A nanobody against bleomycin resistance protein

The surface this nanobody covers on bacterial bleomycin resistance protein is a patch of beta strands and adjoining loops, where aromatic rings lie among polar and acidic side chains.

Target sequence: MRQTVIPQLRVLSAERSLPFYVDGLGFSVDWQHQFEPGFPLFLQITREGQTLFLTEHTGDCEVGGAVYLIVPDVDECHRRFRANGVTPTEAPHDTPWGSREMSVTDPDGNRLRFATDAD

Starting nanobody: EVQLLESGGGLVQPGGSLRLSCAASGRTSRILQIGWFRQAPGKGREFVATIYSFISSTYYGDSVKGRFTISRDNSKNTAYLQMNSLRAEDTAVYYCAAAVIVNGVVSGVEGYAYWGQGTQVTVSS

Co-folded model of the target and the binder:
Amino acid sequence: MRQTVIPQLRVLSAERSLPFYVDGLGFSVDWQHQFEPGFPLFLQITREGQTLFLTEHTGDCEVGGAVYLIVPDVDECHRRFRANGVTPTEAPHDTPWGSREMSVTDPDGNRLRFATDAD
Amino acid sequence: EVQLLESGGGLVQPGGSLRLSCAASGRTSRILQIGWFRQAPGKGREFVATIYSFISSTYYGDSVKGRFTISRDNSKNTAYLQMNSLRAEDTAVYYCAAAVIVNGVVSGVEGYAYWGQGTQVTVSS
């Protein structure tokens, strides 16, 4: 299923946040833009076909956002994230509605929930 | 290939107002920012204002803050520059320009790949 919505998350500093998303979670930076050095950054990042906007700009969204990411194998995500130094806020666990879920939190309080649907 | 067409320039008295339009056509989905620049006789181009396509952010040059407002109408692929409290030193040719999505980091005037032909604004008694 192709992604048709791009969630936008507010970050206070892309310099601080990108190691978490790129080195920690395995996102790649597709592009980034700033008007001049020192101006707020606006970025697109993608991991395994799942795309997000990250913004230092004010006026559109605030820190503490949340996204739900459906992935093929959340336990593999957990192993990779732990190997990269990311400790989940909630480790992988089964839910009463038939999914297996893990949560991580970025440096600014944005929450990313990764889930694998039951068959 | 983005084409930009400015309109709305003219002669106005000090203290007056004008609204400039920048109509974009072509591959407009790749436009990340629309900006306004101006060039007075014998001077280099000066940044005036910019607006992003995907977010609400706007930026203004120091000489126009509080007097000029940039806005957009995405349904018409058009950016507007509302110029209030005009002064003689605002006299210039005003250009709109578009920054487009490219790989990597783009900043400054070098990021604006497409330019209109300009519209003259003259502030005079």
């Amino acid at each position: 299923m192709r992604q048709t919505v791009i969630p936008q998350l507010r970050v206070l500093s892309a310099e601080r946040s990108l190691p978490f998303y790129v080195d920690g979670l395995g996102f790649s930076v597709d592009w980034q833009h700033q008007f001049e050095p020192g101006f707020p950054l606006f970025l697109q990042i993608t991991r395994e076909g799942q795309t997000l906007f990250l913004t230092e700009h004010t006026g559109d969204c605030e820190v503490g956002g949340a996204v739900y990411l459906i992935v093929p194998d959340v336990d593999e995500c957990h192993r990779r994230f732990r190997a990269n130094g990311v400790t989940p806020t909630e480790a992988p666990h089964d839910t009463p509605w038939g999914s297996r879920e893990m949560s991580v939190t970025d440096p600014d309080g944005n929450r990313l929930r990764f889930a694998t649907d039951a068959d | 290939e983005v084409q930009l067409l400015e309109s709305g320039g003219g002669l106005v008295q000090p203290g007056g107002s004008l609204r400039l339009s920048c109509a974009a056509s072509g591959r407009t989905s790749r436009i990340l920012q629309i900006g306004w620049f101006r060039q007075a006789p014998g001077k280099g181009r000066e940044f005036v204002a910019t607006i992003y396509s995907f977010i609400s952010s706007t930026y203004y040059g120091d000489s126009v803050k509080g007097r000029f407002t940039i806005s957009r109408d995405n349904s018409k692929n058009t950016a507007y520059l509302q110029m209030n409290s005009l002064r003689a030193e605002d006299t210039a040719v005003y250009y709109c320009a578009a920054a487009v999505i490219v790989n990597g980091v783009v900043s400054g005037v070098e990021g604006y790949a497409y330019w209109g032909q300009g519209t003259q604004v003259t502030v005079s008694s």

Numbering is sequential along each chain, not by an antibody scheme. Every complex here is a model, and every binding outcome is a prediction drawn from those models. Mutations are always in the binder, and each candidate is compared with the parent sequence, the best design so far. The starting parent has no reliable pose, so its residues cannot be assigned contacts.

The first candidate combines Ile55Thr in CDR2 with Val106Arg in CDR3. Following these mutations, the target is predicted to be bound worse than by the parent sequence. Both make a hydrophobic position polar, but the pose remains uncertain and offers no explanation.

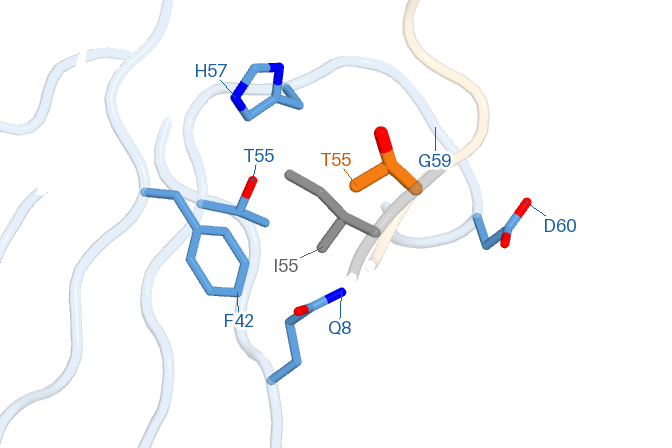
Ile55Thr near target Phe42, His57 and Asp60, with the old side chain gray, the new one orange and target residues blue. Here and below, any dashes link polar atoms that lie close in one sampled model; the description keeps to bonds found in a majority of the models.

Consider Phe54Trp, which enlarges an aromatic ring in CDR2. It tends to worsen predicted binding. The extra bulk brings no dependable pose, and the parent stays.

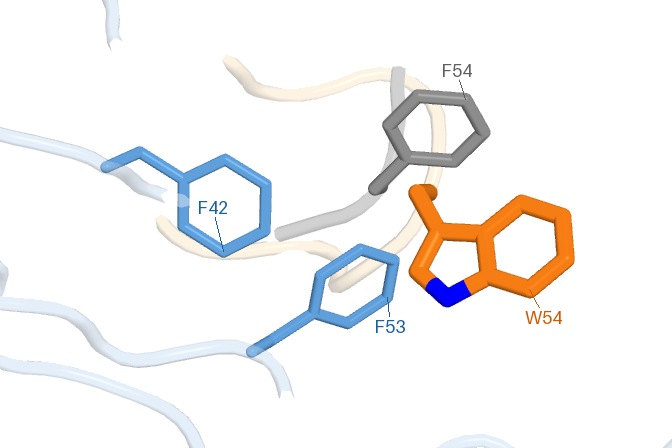
Phe54Trp beside target Phe42 and Phe53.

Ile55Leu moves a side-chain branch in CDR2, while Gly108Phe adds a ring to CDR3. Together they make computed binding weaker. Losing glycine may restrict the loop, though no trustworthy pose supports this.

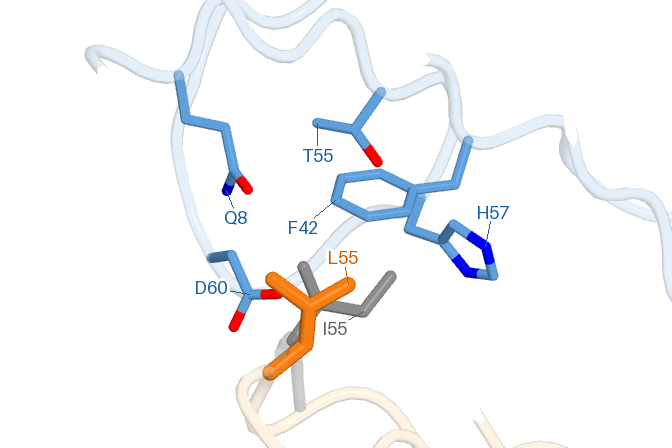
Ile55Leu near target Phe42, His57 and Asp60.

Thr50Ser in CDR2 and Val105Gly in CDR3 both trim branched side chains. They leave the nanobody a weaker binder by prediction. Its placement is still unresolved, so any lost packing cannot be identified.

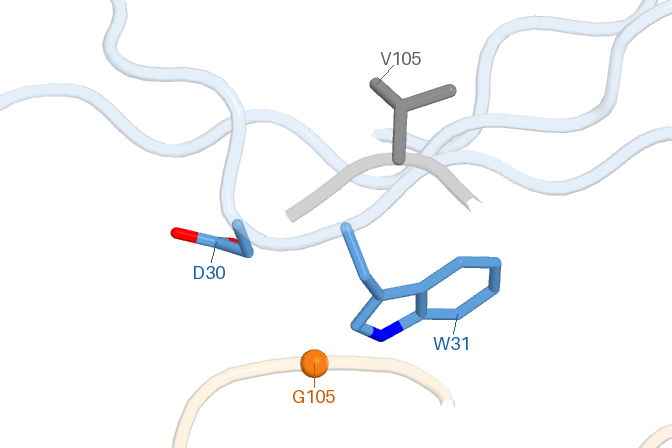
Val105Gly near target Asp30 and Trp31, with the old binder laid onto the new pose.

Ile55Gln and Gly108Asn put amides into CDR2 and CDR3. With this pair, the target is expected to be bound less well. Again, no credible pose emerges to show why.

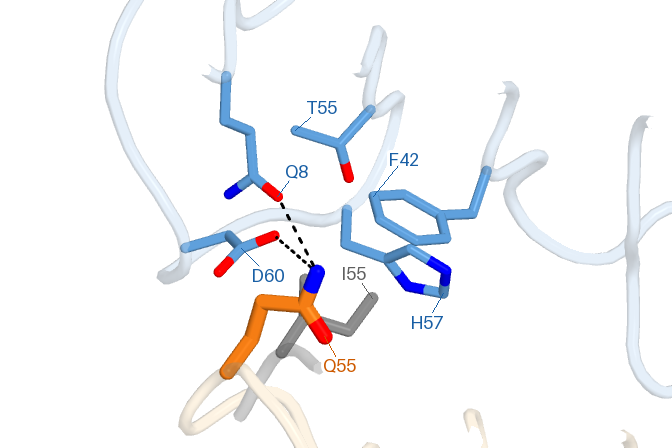
Ile55Gln near target Phe42, His57 and Asp60.

Take Leu32Tyr, which replaces an aliphatic side chain in CDR1 with a phenol. This tends to worsen modeled binding. The ring may be too large here, but the complex is too uncertain to tell.

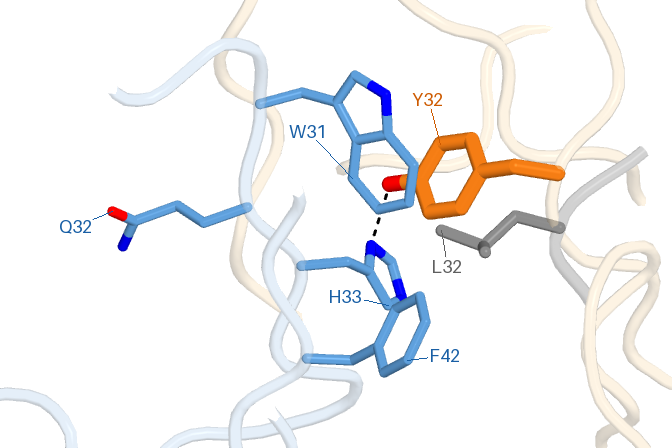
Leu32Tyr among target Trp31, Gln32, His33 and Phe42.

Ile101Leu changes the shape of a CDR3 side chain without changing its size. It makes predicted binding weaker. The position may prefer branching close to the backbone, an inference without a firm pose behind it.

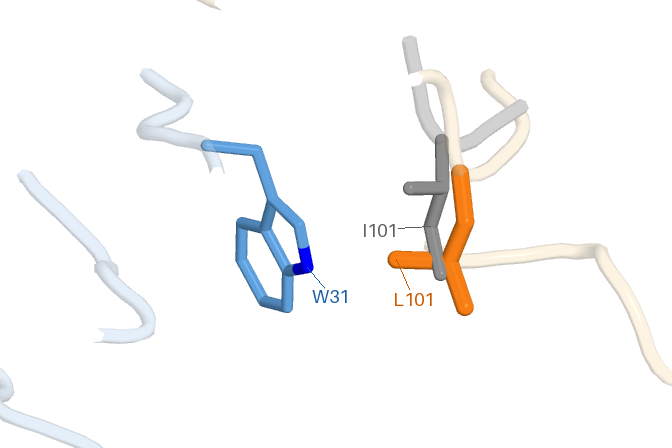
Ile101Leu beside target Trp31.

Asn103Asp adds a negative charge to CDR3, and Val109Leu lengthens a side chain in that loop. They leave the nanobody about as good a predicted binder as before. A pose does appear, with Asp103 grazing the target's Asp30 and Leu109 making no lasting contact, but the parent is retained.

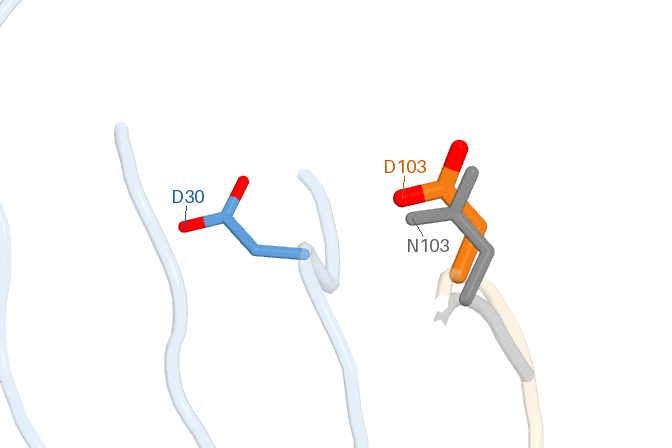
Asn103Asp beside target Asp30.

Phe54Met and Tyr59Ser remove two aromatic rings from CDR2. After these mutations, the target is predicted to be bound worse. The nanobody has no settled position, and the two effects cannot be separated.

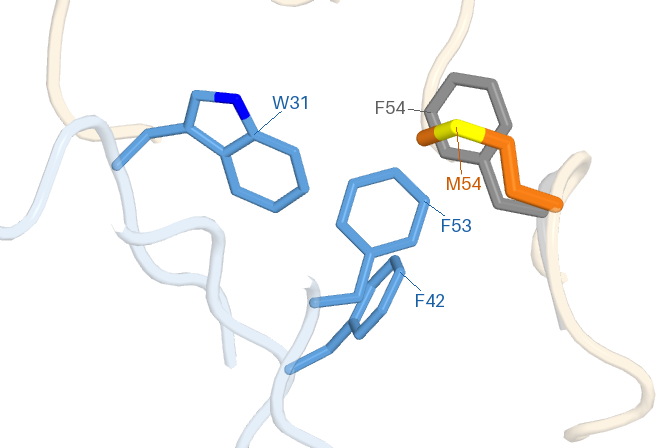
Phe54Met near target Trp31, Phe42 and Phe53.

Consider Phe54Lys, which puts a flexible, positively charged side chain into CDR2. It greatly improves predicted binding and gives the new parent sequence. The pose is now well defined, with Lys54 resting against the target's Phe42. Lysine can lay its hydrocarbon stem along a ring while its charged tip stays solvated, which may suit this spot better than the uncharged phenylalanine, tryptophan or methionine.

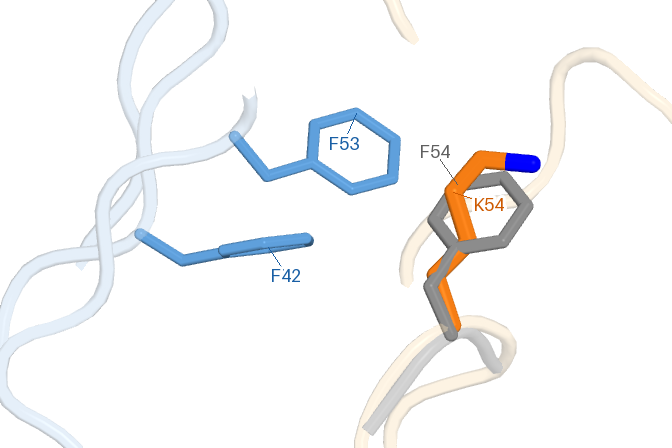
Phe54Lys beside target Phe42 and Phe53.

Val102Tyr and Tyr112Arg both alter CDR3. In the new parent, Val102 brushes the target's Asp30 and Trp31, and Tyr112 has no consistent contact. The pair makes computed binding much weaker. The pose becomes unreliable; such slight original contacts do not explain this, though the loop's shape may be disturbed.

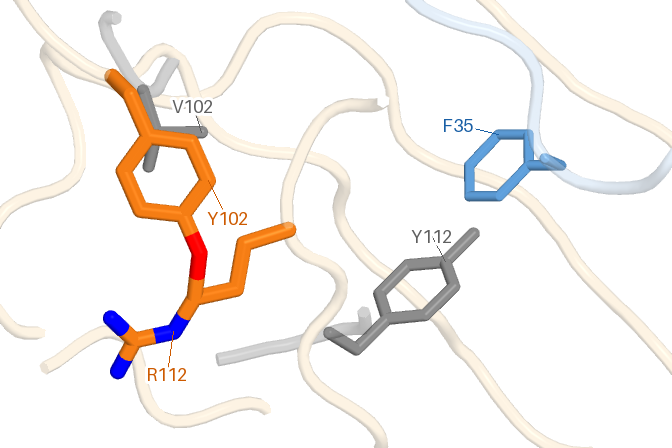
Val102Tyr and Tyr112Arg, shown with target Phe35.

Ser56Arg replaces a CDR2 serine that hydrogen bonds to the target's Asp60 through both backbone and side chain. It leaves the nanobody a far weaker predicted binder. No clear pose survives. Although arginine could pair with aspartate, it is probably too long to reproduce the serine's close fit.

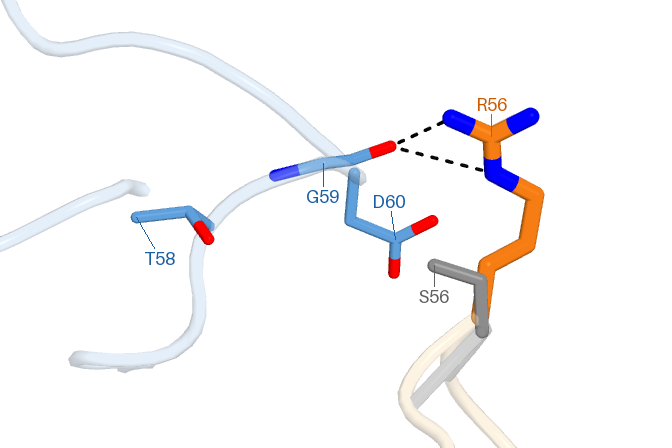
Ser56Arg near target Thr58, Gly59 and Asp60.

Tyr52Asn in CDR2 comes with Val102Arg in CDR3. Tyr52 hydrogen bonds to the target's His33 and packs against His33, Phe42 and His57, while Val102 only skims Asp30 and Trp31. Following these mutations, the target is expected to be bound far worse. The pose is no longer dependable. Asparagine probably cannot span the rings that tyrosine does, but Val102Arg may also contribute.

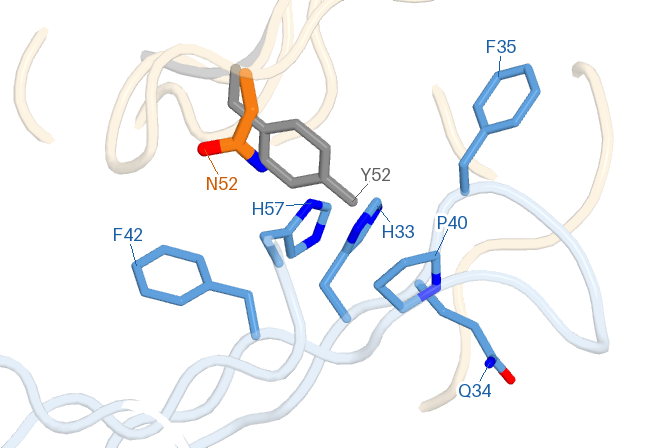
Tyr52Asn near target His33, Phe42 and His57, with the variant laid onto the earlier design's pose.

Take Ser57Asn with Tyr59Phe, both in CDR2. The binder's Ser57 lies against the target's His57 and hydrogen bonds to it, and Tyr59 packs against target Phe35, Phe39 and His57. The pair greatly worsens modeled binding. Both new residues keep the packing, while Asn57 hydrogen bonds to the target's Thr58 backbone instead. The lost histidine bond or tyrosine hydroxyl may matter, but the contacts scarcely account for so large a drop.

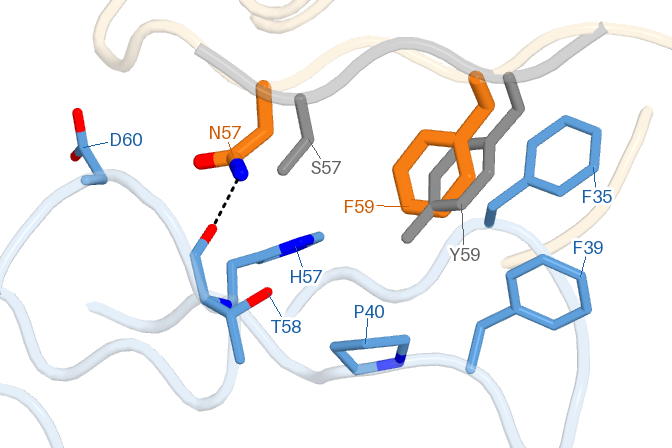
Tyr59Phe and Ser57Asn near target Phe35, Phe39, His57 and Thr58.

Ser107Asp and Gly108Ala change neighbors in CDR3. Ser107 lightly touches the target's Gln34, and Gly108 lightly touches Gln34 and Phe35. The mutations make predicted binding much weaker. The pose is lost, perhaps because the loop needs glycine's flexibility or because aspartate is repelled by the target's nearby Glu36.

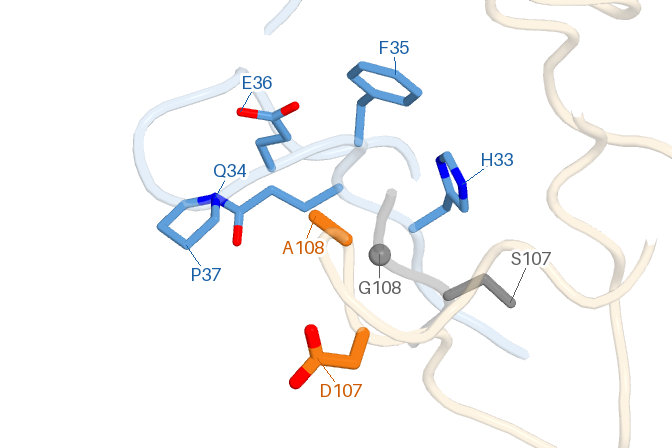
Gly108Ala and Ser107Asp near target Gln34, Phe35 and Glu36.

Gln33Leu in CDR1 is paired with Asn103Lys in CDR3. Gln33 packs against the target's His33 and hydrogen bonds to it, while Asn103 grazes Asp30. The mutations leave the nanobody a stronger predicted binder, and both pass into the parent sequence. Leu33 keeps the packing without the hydrogen bond, and the binder's Leu32 now reaches target Phe42. Lys103 still only grazes Asp30. Better hydrophobic fit or charge attraction could be responsible.

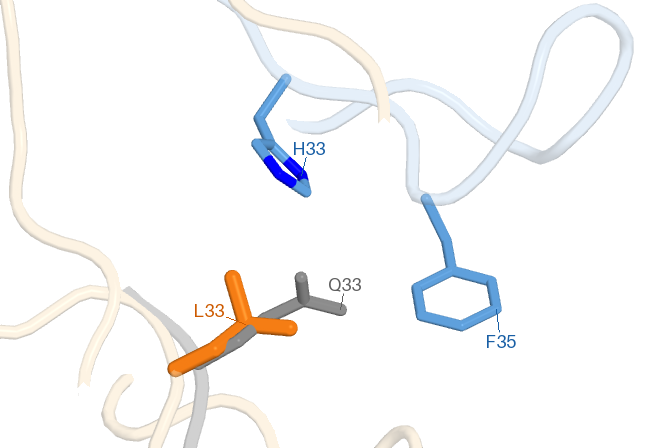
Gln33Leu beside target His33 and Phe35.

Ala99Ile and Val106Ile enlarge two CDR3 side chains. Ala99 has no steady partner; Val106 packs against the target's His33 and forms backbone hydrogen bonds with Gln32 and Gln34. With these mutations, the target is predicted to be bound better, and both are carried forward. Ile99 just reaches His33. Ile106 adds packing on Trp31, keeps the His33 and Gln32 contacts, and gives up the Gln34 bond. The binder's Leu33 now meets target Phe35, the Ser107 backbone bonds to His33, and Val109 replaces Gly108 as backbone partner to Phe35. The added bulk plausibly reseats the loop, though neither mutation is tested alone.

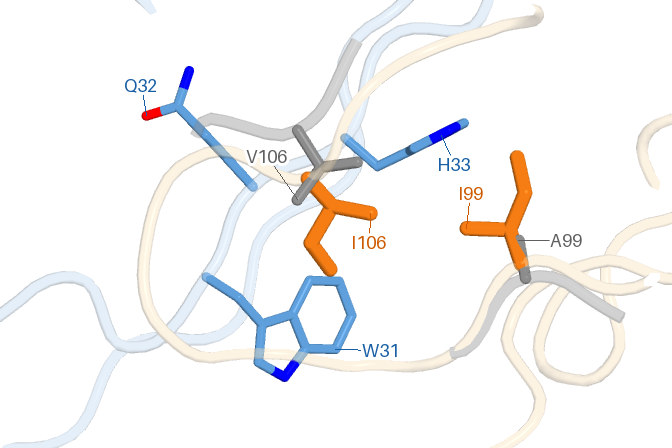
Val106Ile and Ala99Ile near target Trp31, Gln32 and His33.

Consider Gly104Glu with Gly108Val in CDR3. Gly104 makes backbone hydrogen bonds with the target's Asp30 and Gln32, and Gly108 brushes His33, Gln34 and Phe35. The pair sharply worsens predicted binding. Glu104 holds no steady contact, and Val108 only skims Gln32. The binder's Leu33, Val105 and Ile106 also lose their packing on target Phe35, Gln32 and Trp31, respectively. The new side chains probably pull the loop out of register with the target strand.

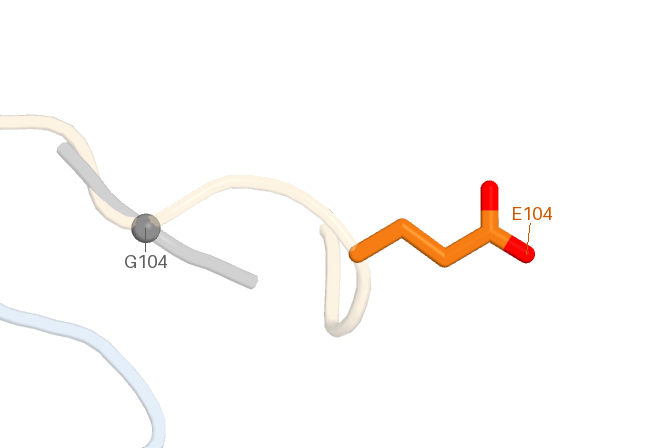
Gly104Glu with the old binder laid onto the new pose and no target residue close enough to draw.

The best design carries Gln33Leu, Phe54Lys, Ala99Ile, Asn103Lys and Val106Ile. It has a confidently modeled interface and is predicted to bind far better than the start.

Final nanobody: EVQLLESGGGLVQPGGSLRLSCAASGRTSRILLIGWFRQAPGKGREFVATIYSKISSTYYGDSVKGRFTISRDNSKNTAYLQMNSLRAEDTAVYYCAAIVIVKGVISGVEGYAYWGQGTQVTVSS

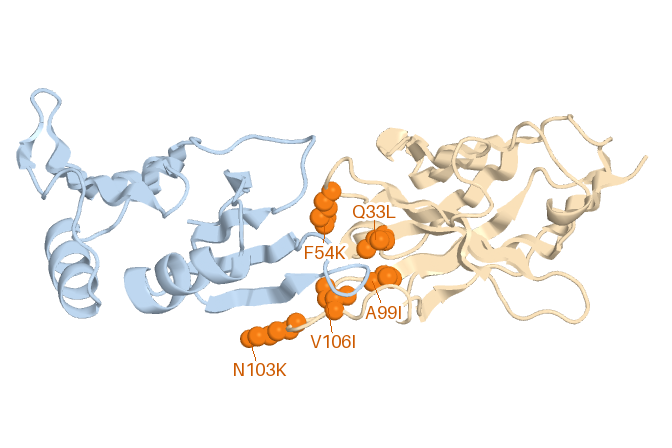
The final complex, with the target pale blue, the binder pale orange and side chains that differ from the start as orange spheres.

On this target, the predictions favor a binder that covers the aromatic rings and follows the exposed backbone from Asp30 to Phe35. The binder's Leu32, Leu33, Ile101 and Ile106 supply aliphatic cover across target Trp31, His33, Phe35 and Phe42. Its Phe47, Thr50, Tyr59, Val109 and Tyr112 surround Phe35, and Gly104, Ile106, Ser107 and Val109 provide backbone hydrogen bonds.

In CDR2, the models favor tyrosine at 52 to span the target's His33, Phe42 and His57, and lysine at 54 against Phe42 and Phe53, with Ile55 packing alongside. Small hydroxyl side chains at 56 and 57 suit target Asp60 and His57, respectively.

The predictions argue against a large aromatic at binder position 54, arginine at 56 and tyrosine at 32. They also discourage replacing Tyr52, Ile55, Ser57, Tyr59, Val102, Gly104 or Gly108, although that evidence comes only from paired mutations.